# Shaping a minibinder against a penicillin-binding protein activator

A loop tryptophan offers its broad ring beside a largely hydrophobic helical surface. Together with neighboring strands, they form the binding site on the target, a penicillin-binding protein activator from Gammaproteobacteria.

Target sequence, possibly a single domain: TQDQDLNGIRFCETPWMLNPSDPTRQQVAAQWPQANGSMGRLYAMGVDAYRLAPRLRELKAVPSLQIDGLTGTLSLNPTQRIERQLQWAEFRNGQVQPLGTSSF

Starting minibinder, 87 residues: SREEFARLALLFLMMAESEGEREAAAAAADFLESLAEAKSKEERERAFESQSSRLRKRAESTKDERKREEIENALPFPAFFFSLLTS

Predicted structure:
């Protein structure tokens, strides 16, 4: 059911940016502090590429395959590029909240 | 392995969209190619230094401040990728 909250501005963003407590993000940032700054999405792209590399054949064989990554929900398009579907989030009471279909 | 390095480099090129992402992907691909040819720890260390030197020289010769910054932001990327492969 439904989230009927209409109070926030909604926007799209990467899972990396929306989840600073992610264990992989914390591991990366422990060795590469720049990953906590404005360059964070580049580090997230690197992790996603590393994770997708062994599955590239699978991605080519199954056009509908989507893999949840740190840069978004990832899929391979017909032009051989990786598409990223970002997460919706909203600003609520001064905080960023990832949008999910939660109800009380 | 060399096959793993090549596939990772290909994935970076398939994912990069922005100019900064393309610079980072190009740096990673060049580095991974050098790693695939390295046969010793000393050769791998030289590949790191060679890649870092090339990126620094490109940044120093780049007049556009935004493009220079993107190249400089790519400097840590080869070491980051090496750490992923060895983790």
């Amino acid at each position: 059911t439904q989230d009927q909250d209409l109070n926030g501005i909604r926007f799209c963003e990467t899972p990396w940016m929306l989840n600073p407590s992610d264990p992989t993000r914390q591991q990366v940032a422990a060795q590469w502090p720049q990953a906590n700054g404005s360059m964070g999405r580049l580090y997230a792209m690197g992790v996603d590429a590393y994770r997708l590399a062994p599955r590239l054949r699978e991605l080519k064989a199954v056009p509908s395959l989507q893999i949840d990554g740190l840069t978004g929900t990832l899929s391979l398009n017909p032009t051989q590029r990786i598409e990223r579907q970002l997460q919706w989030a909203e600003f609520r009471n001064g905080q960023v909240q990832p949008l999910g279909t939660s109800s009380f | 392995s060399r096959e793993e390095f090549a596939r990772l480099a290909l994935l970076f090129l398939m994912m990069a969209e922005s100019e900064g992402e393309r610079e980072a992907a190009a740096a990673a691909a060049d580095f991974l190619e050098s790693l695939a040819e390295a046969k010793s720890k000393e050769e791998r260390e030289r590949a790191f230094e060679s890649q870092s030197s090339r990126l620094r020289k490109r940044a120093e010769s780049t007049k556009d401040e935004r493009k220079r910054e993107e190249i400089e932001n790519a400097l840590p990327f080869p070491a980051f990728f090496f750490s992923l492969l060895t983790s």

Binder helix 1 lies against the target's M45–L56 region and I82, while helix 4 spans the tryptophan, W32, and target Y43 and Y50. Binder E17 and E21 pair with target R84.

Every structure and binding effect here comes from computational prediction, and none is measured. Each variant mutates the parent sequence, the best binder so far, and its mutations carry forward only if it improves on that parent.

## 1. L10M/L84Q

Problem: Does L10M/L84Q make the binder–target association less stable?

Solution: Yes, the predicted association becomes less stable. In the parent, L10 in helix 1 only grazes target L56, while L84 in helix 4 rests on target Y50. The variant cannot be placed reliably. Polar glutamine may suit that ring less well than leucine, though either mutation could be responsible.

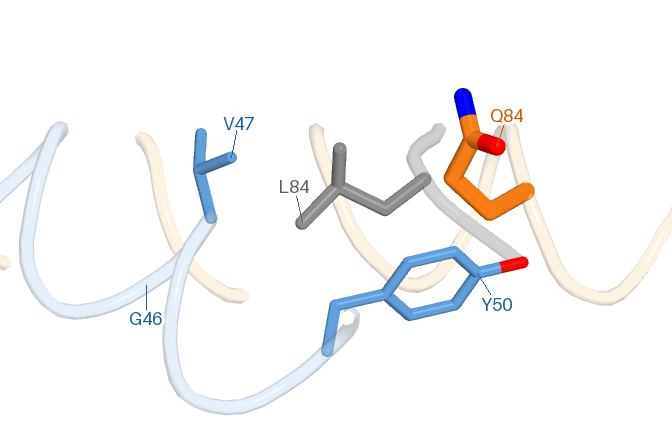
L84Q near target G46, V47 and Y50, with the old side chain gray, the new one orange and target residues blue. The close-ups each come from a single predicted structure, whose polar contacts are dashed; a bond that most other predictions lack is treated as absent in the text.

## 2. S83L

Problem: Does S83L undermine what the parent sequence already does well?

Solution: No, predicted binding keeps pace. Serine in helix 4 hardly reaches target Q31 and W32, whereas leucine packs against both, and binder F80 gains contact with target G46 and V47. The extra packing brings no clear benefit, so serine stays.

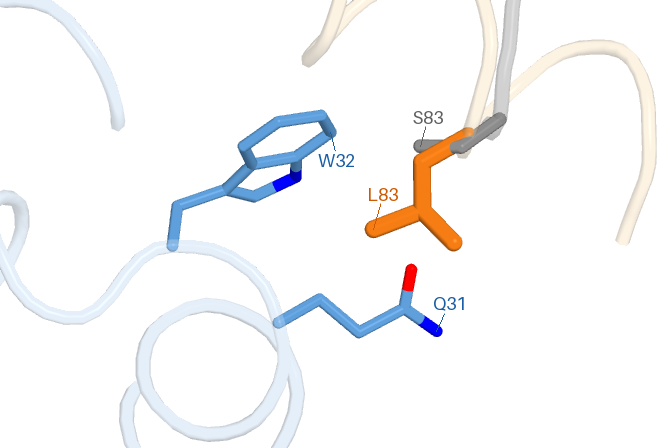
S83L beside target Q31 and W32.

## 3. E21W/F77Y

Problem: What's the effect of E21W/F77Y on binding?

Solution: Negative, and strongly so in the prediction. E21 in helix 2 lies against target L42 and M45 and forms a salt bridge with R84, while F77 in helix 4 covers target L42 and Y43. No dependable binding arrangement emerges for the variant. Lost charge, added bulk or the new hydroxyl could each contribute.

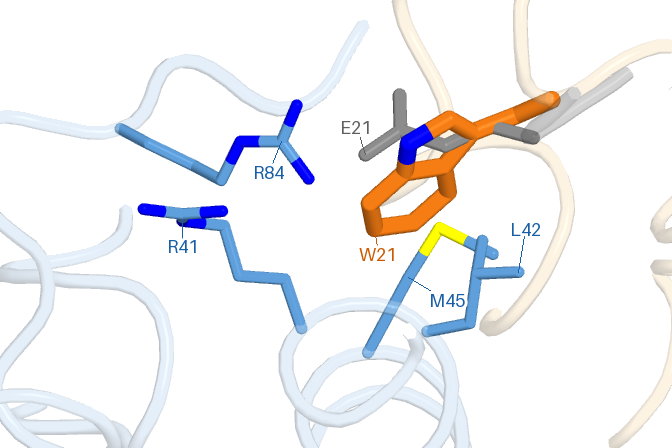
E21W overlaid on the parent's pose, near target L42, M45 and R84.

## 4. M15T

Problem: Does M15T make the association less stable?

Solution: Yes, it is predicted to be far less stable. M15 in helix 1 reaches among target M45, D48, A49 and I82. The variant's contacts are uncertain, but short, branched threonine probably cannot fill the space that flexible methionine occupies.

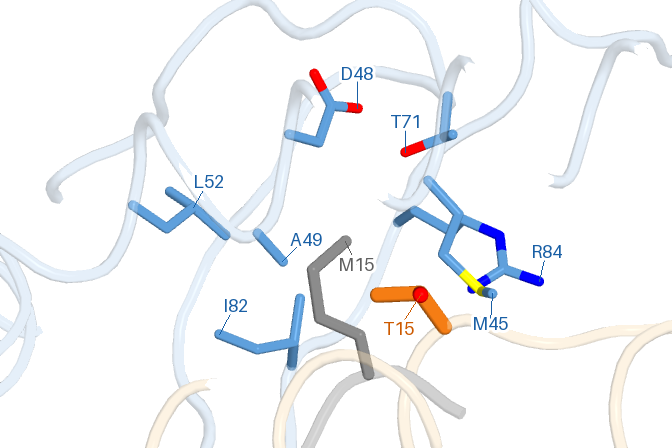
M15T among target M45, D48, A49 and I82.

## 5. L84S/L85Y

Problem: Does L84S/L85Y undermine the parent's hold on the target?

Solution: Yes, it severely undermines modelled binding. Near the end of helix 4, L84 leans on target Y50 and L85 brushes it. The variant has no trustworthy placement. Serine may surrender useful hydrophobic cover, although its effect cannot be separated from that of the bulky new tyrosine.

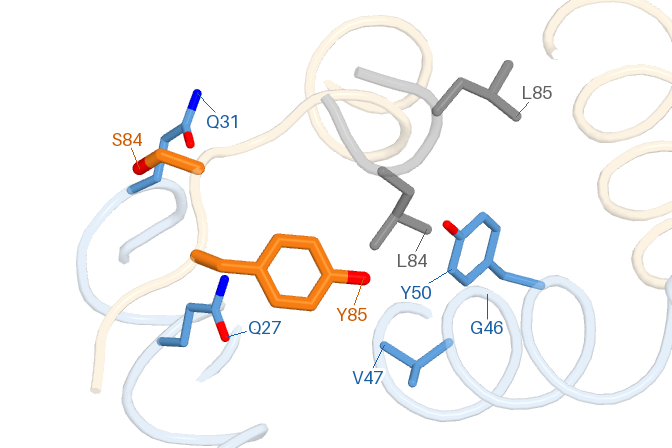
L84S/L85Y laid onto the parent's pose, near target Q31, V47 and Y50.

## 6. L11K/L13F

Problem: How does L11K/L13F affect binding?

Solution: Negatively, according to the prediction. In helix 1, L11 nestles among target A49, L52, A53, L56 and I82, while L13 skims target R81. Where the new side chains settle is unclear. Putting charged lysine in a nonpolar patch is a plausible cost, but phenylalanine may contribute too.

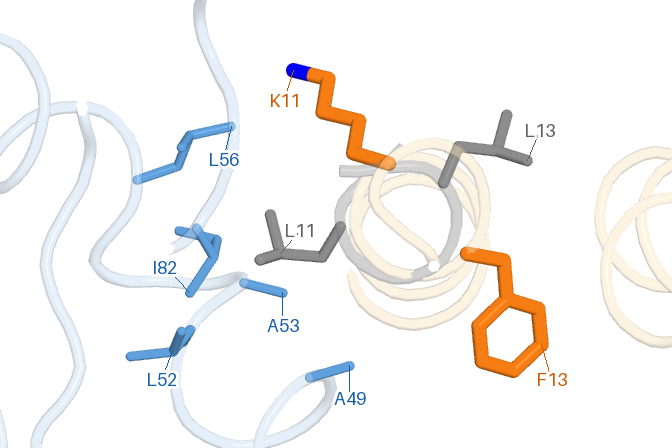
L11K/L13F superimposed on the parent's pose, with target A49, L52, A53, L56 and I82.

## 7. M14V/F80Q

Problem: Does M14V/F80Q destabilize the complex?

Solution: Yes, computed stability falls steeply. M14 in helix 1 contacts target L56 and I82 and shares a backbone hydrogen bond with the latter. F80 in helix 4 sits among target V28, W32 and Y43. The variant's orientation is unresolved, and both mutations plausibly remove useful nonpolar surface.

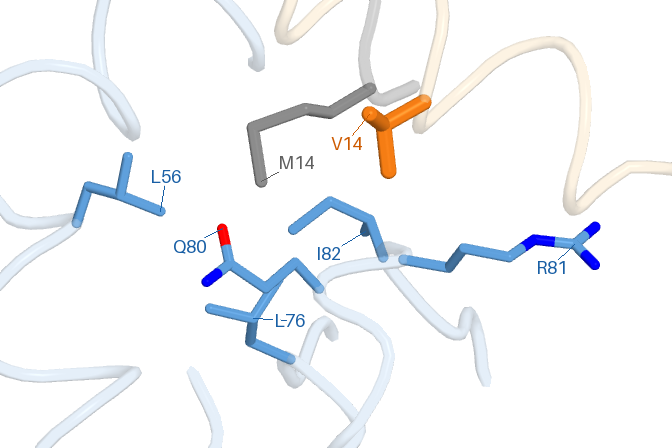
M14V near target L56, L76 and I82.

## 8. F80Y

Problem: Does F80Y undermine what the parent does well?

Solution: Yes, it greatly undermines predicted binding. Tyrosine adds only a hydroxyl to the ring enclosed by target V28, W32 and Y43, yet the binder no longer docks convincingly. This pocket may lack the room or the hydrogen-bond partner that a buried hydroxyl needs.

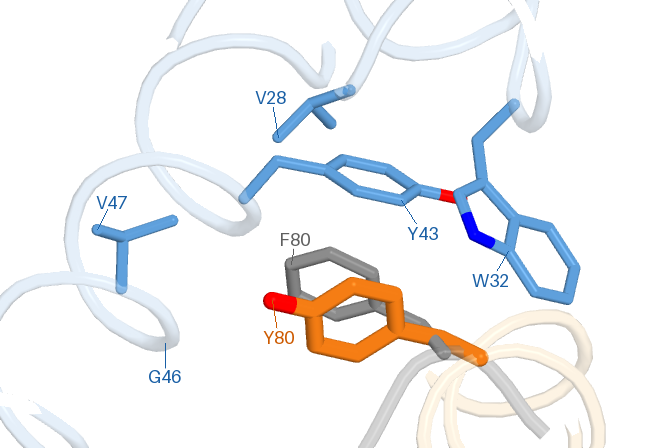
F80Y overlaid on the parent's pose, among target V28, W32 and Y43.

## 9. E21M

Problem: What's the effect of E21M on binding?

Solution: Negative, by a large predicted margin. Methionine could in principle preserve glutamate's packing against target L42 and M45, but it cannot form the salt bridge with R84. Although the new contacts are uncertain, this single mutation suggests that the charge matters.

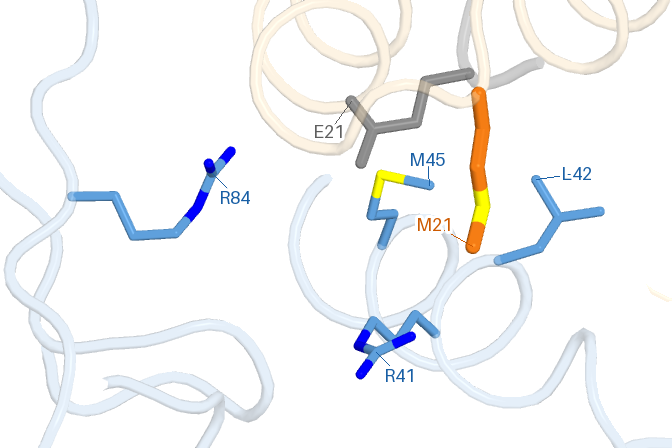
E21M beside target L42, M45 and R84.

## 10. L8I/E17A

Problem: Does L8I/E17A make the association less stable?

Solution: Yes, the modelled association is much less stable. L8 in helix 1 touches target A49 and Y50, and binder loop residue E17 forms a salt bridge with target R84. The variant finds no clear seat. Alanine cannot keep that charge pair and isoleucine branches differently from leucine, so either may explain the loss.

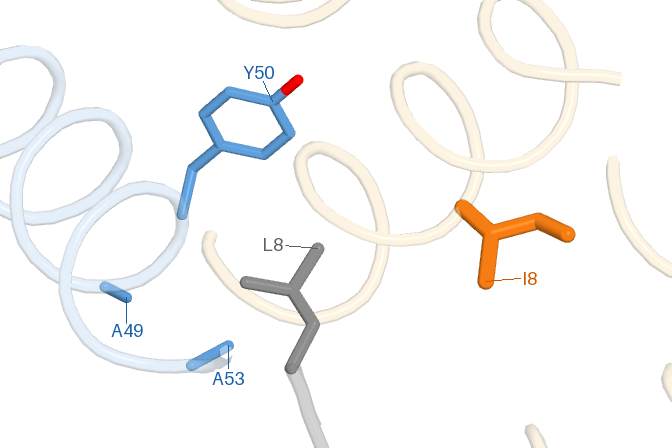
L8I laid onto the parent's pose, near target A49, Y50 and A53.

## 11. M14R

Problem: Does M14R undermine the parent's fit to the target?

Solution: Yes, binding is expected to weaken. Methionine lies against target L56 and I82, whereas arginine's position cannot be established. Its charged tip probably suits those hydrocarbon neighbors poorly, even though its backbone could still form the hydrogen bond.

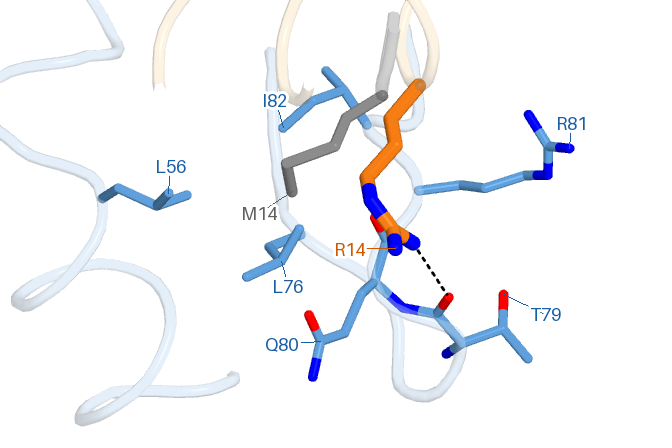
M14R near target L56, R81 and I82.

## 12. L11N/P76R

Problem: What's the effect of L11N/P76R on binding?

Solution: Negative, with a large computed loss. Binder L11 fills the patch around target L52 and L56, and P76 in helix 4 rests against target W32. The variant's interface is poorly defined. A polar residue at position 11 again looks costly, though here too a second mutation clouds the inference.

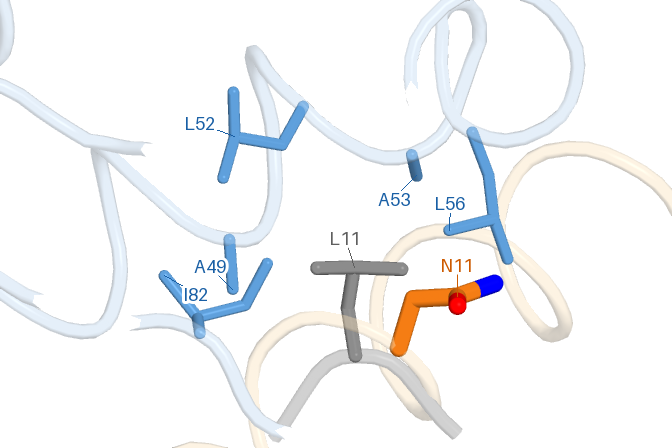
L11N superimposed on the parent's pose, among target A49, L52, A53, L56 and I82.

## 13. M15K

Problem: Does M15K make the complex less stable?

Solution: Yes, predicted stability drops. Methionine's neighbors include target D48, a conceivable partner for lysine, but also nonpolar M45, A49 and I82. No reliable arrangement shows a salt bridge forming. Taken with M15T, the result suggests a need for both reach and hydrophobicity.

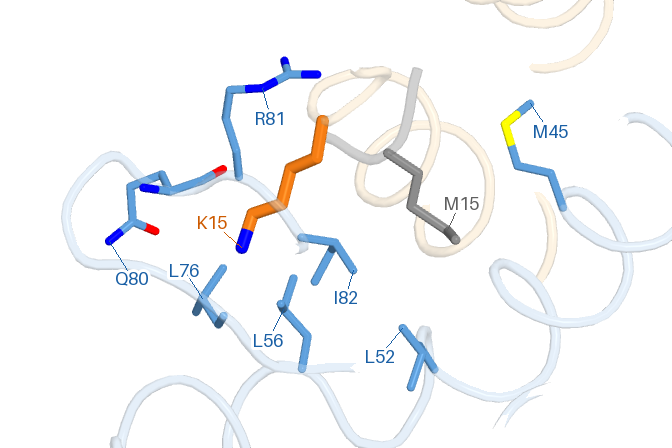
M15K overlaid on the parent's pose, with target M45, L52 and I82.

## 14. L11I/R54K

Problem: Does L11I/R54K undermine what the parent already does well?

Solution: No, it builds on it, with a large predicted gain, and becomes the parent sequence. I11 keeps leucine's contacts with target A49, L52, A53 and L56 but loses I82. Binder L84 gains target V47, and binder M15 loses target D48. Position 54, in helix 3, has no consistent target contact before or after. Isoleucine preserves the patch's nonpolar character, but the contacts neither explain the gain nor show which mutation supplies it.

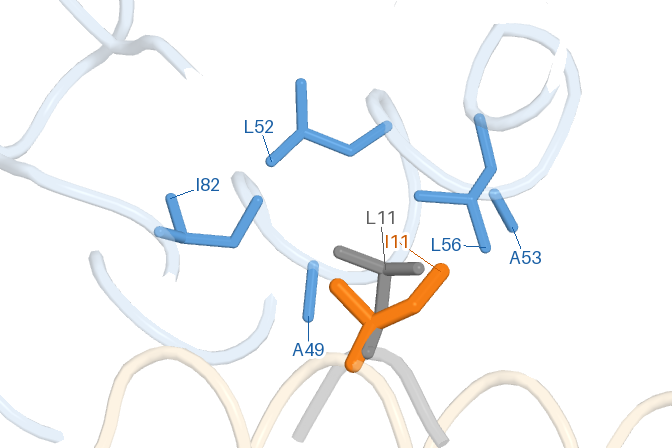
L11I among target A49, L52, A53, L56 and I82.

## 15. E49R/F81I

Problem: What is the effect of E49R/F81I on binding?

Solution: Positive, in the prediction, and both mutations carry forward. Position 49 in helix 3 makes no lasting target contact, and position 81 in helix 4 only grazes target G46 with either side chain. Elsewhere, binder R7, L8 and M15 gain target L56, A53 and D48 respectively, while binder L8 loses target Y50 and binder L84 loses target V47. The helices may settle slightly differently, but neither mutation can be credited alone.

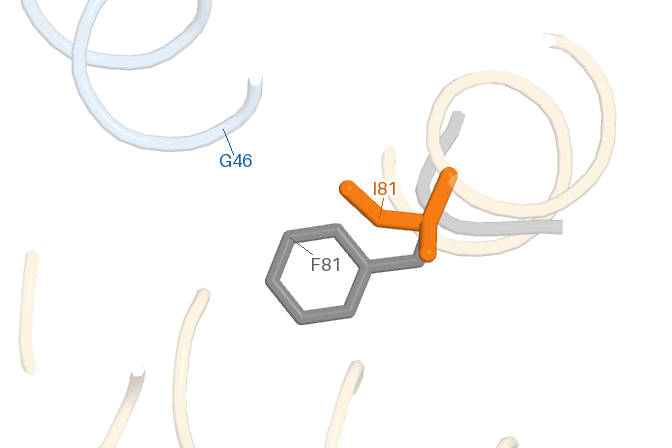
F81I beside target G46.

## 16. F80L/L84M

Problem: Does F80L/L84M make the association less stable?

Solution: Yes, the computed association is far less stable. L80 retains target V28, W32 and Y43 but loses G46. M84 keeps the packing and backbone hydrogen bond with target Y50 and adds V47. Binder P76 also gains target Y43, and binder S83 hydrogen-bonds to target Q31. These additions do not account for the decline, which may reflect the loss of a ring from an aromatic pocket or a poorer fit by methionine.

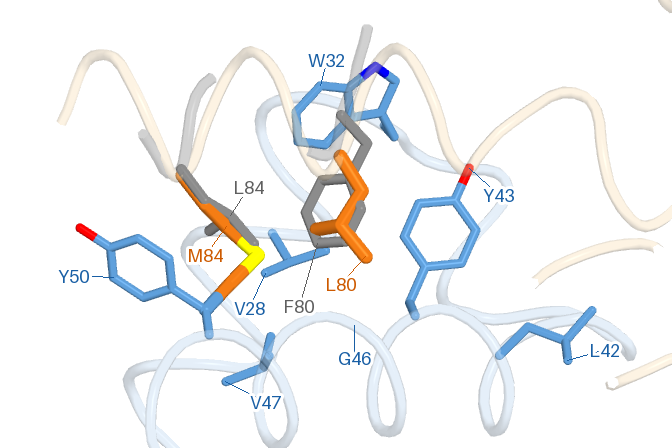
F80L/L84M near target V28, W32, Y43, G46, V47 and Y50.

## 17. L85P

Problem: Does L85P undermine the parent's hold on the target?

Solution: Yes, predicted binding suffers badly. Proline still touches target Y50, as leucine does, and its backbone adds a hydrogen bond to that residue, so the contacts offer no explanation. With a rigid ring and no amide hydrogen, proline may distort the end of helix 4.

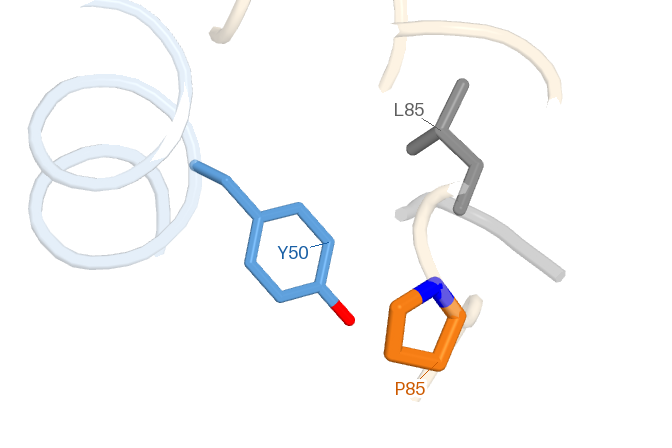
L85P beside target Y50.

## 18. F12Y

Problem: What's the effect of F12Y on binding?

Solution: Negative, and heavily so in the prediction. F12 in helix 1 lies across target M45, G46 and A49. Tyrosine loses the M45 contact, and binder L8 shifts from target A53 to Y50. The small target residues probably let the helices approach closely, leaving little room for an extra hydroxyl.

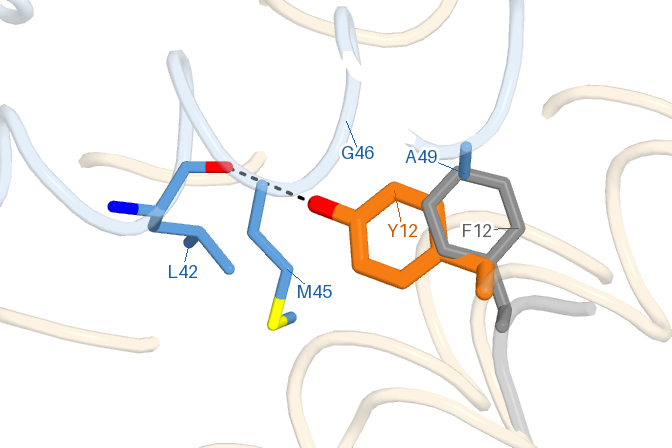
F12Y near target L42, M45, G46 and A49.

## 19. F12L

Problem: Does F12L make the association less stable?

Solution: No, the predicted association becomes more stable, and F12L is kept. Leucine retains only target A49 from phenylalanine's contacts, but binder M15 now reaches target L74 and binder I81 settles against target G46. A smaller nonpolar side chain may let its neighbors close in, which also fits the result with the larger tyrosine.

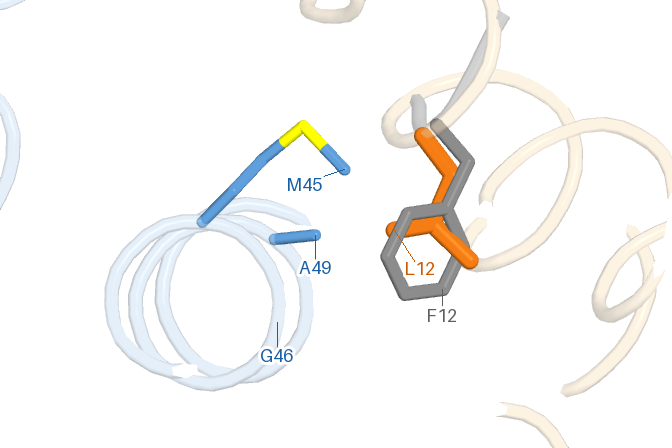
F12L near target M45, G46 and A49.

## The resulting design

The best design carries L11I/F12L/E49R/R54K/F81I. Its interface is confidently modelled, and its predicted binding is far better than that of the starting design.

Final sequence: SREEFARLALILLMMAESEGEREAAAAAADFLESLAEAKSKEERERAFRSQSSKLRKRAESTKDERKREEIENALPFPAFIFSLLTS

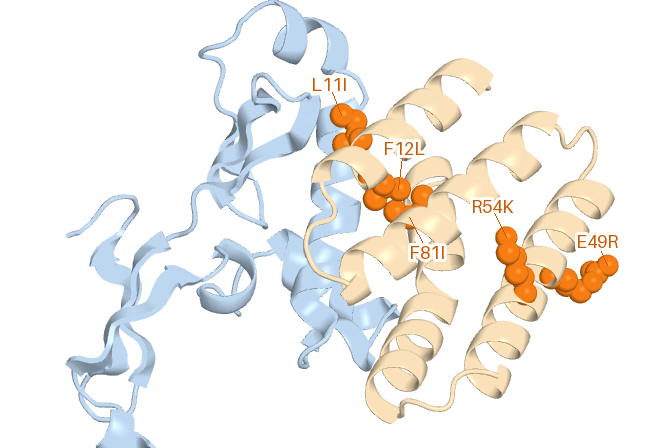
The whole final complex, with the target pale blue, the binder pale orange and the side chains changed from the start as orange spheres.

## What does this target want from a binder?

The predictions favor a well-fitted nonpolar face on binder helix 1. That means an aliphatic residue such as isoleucine at position 11 against target A49, L52, A53 and L56, and leucine over an aromatic ring at 12. Methionine is preferred over the alternatives tried at 14, beside target I82, and at 15, among target M45, A49 and L74.

On helix 4, they favor phenylalanine at 80 in the pocket formed by target V28, W32 and Y43, and leucines at 84 and 85 against target Y50, though the evidence for 84 comes only from paired mutations. They also favor glutamate at 21 opposite target R84 and, less certainly, at 17.

The changes to avoid, on these predictions, are polar or charged side chains in the hydrophobic patches, tyrosine at binder position 12 or 80, and proline at 85. Added contacts alone are a poor guide, since fit and chemistry appear to matter more.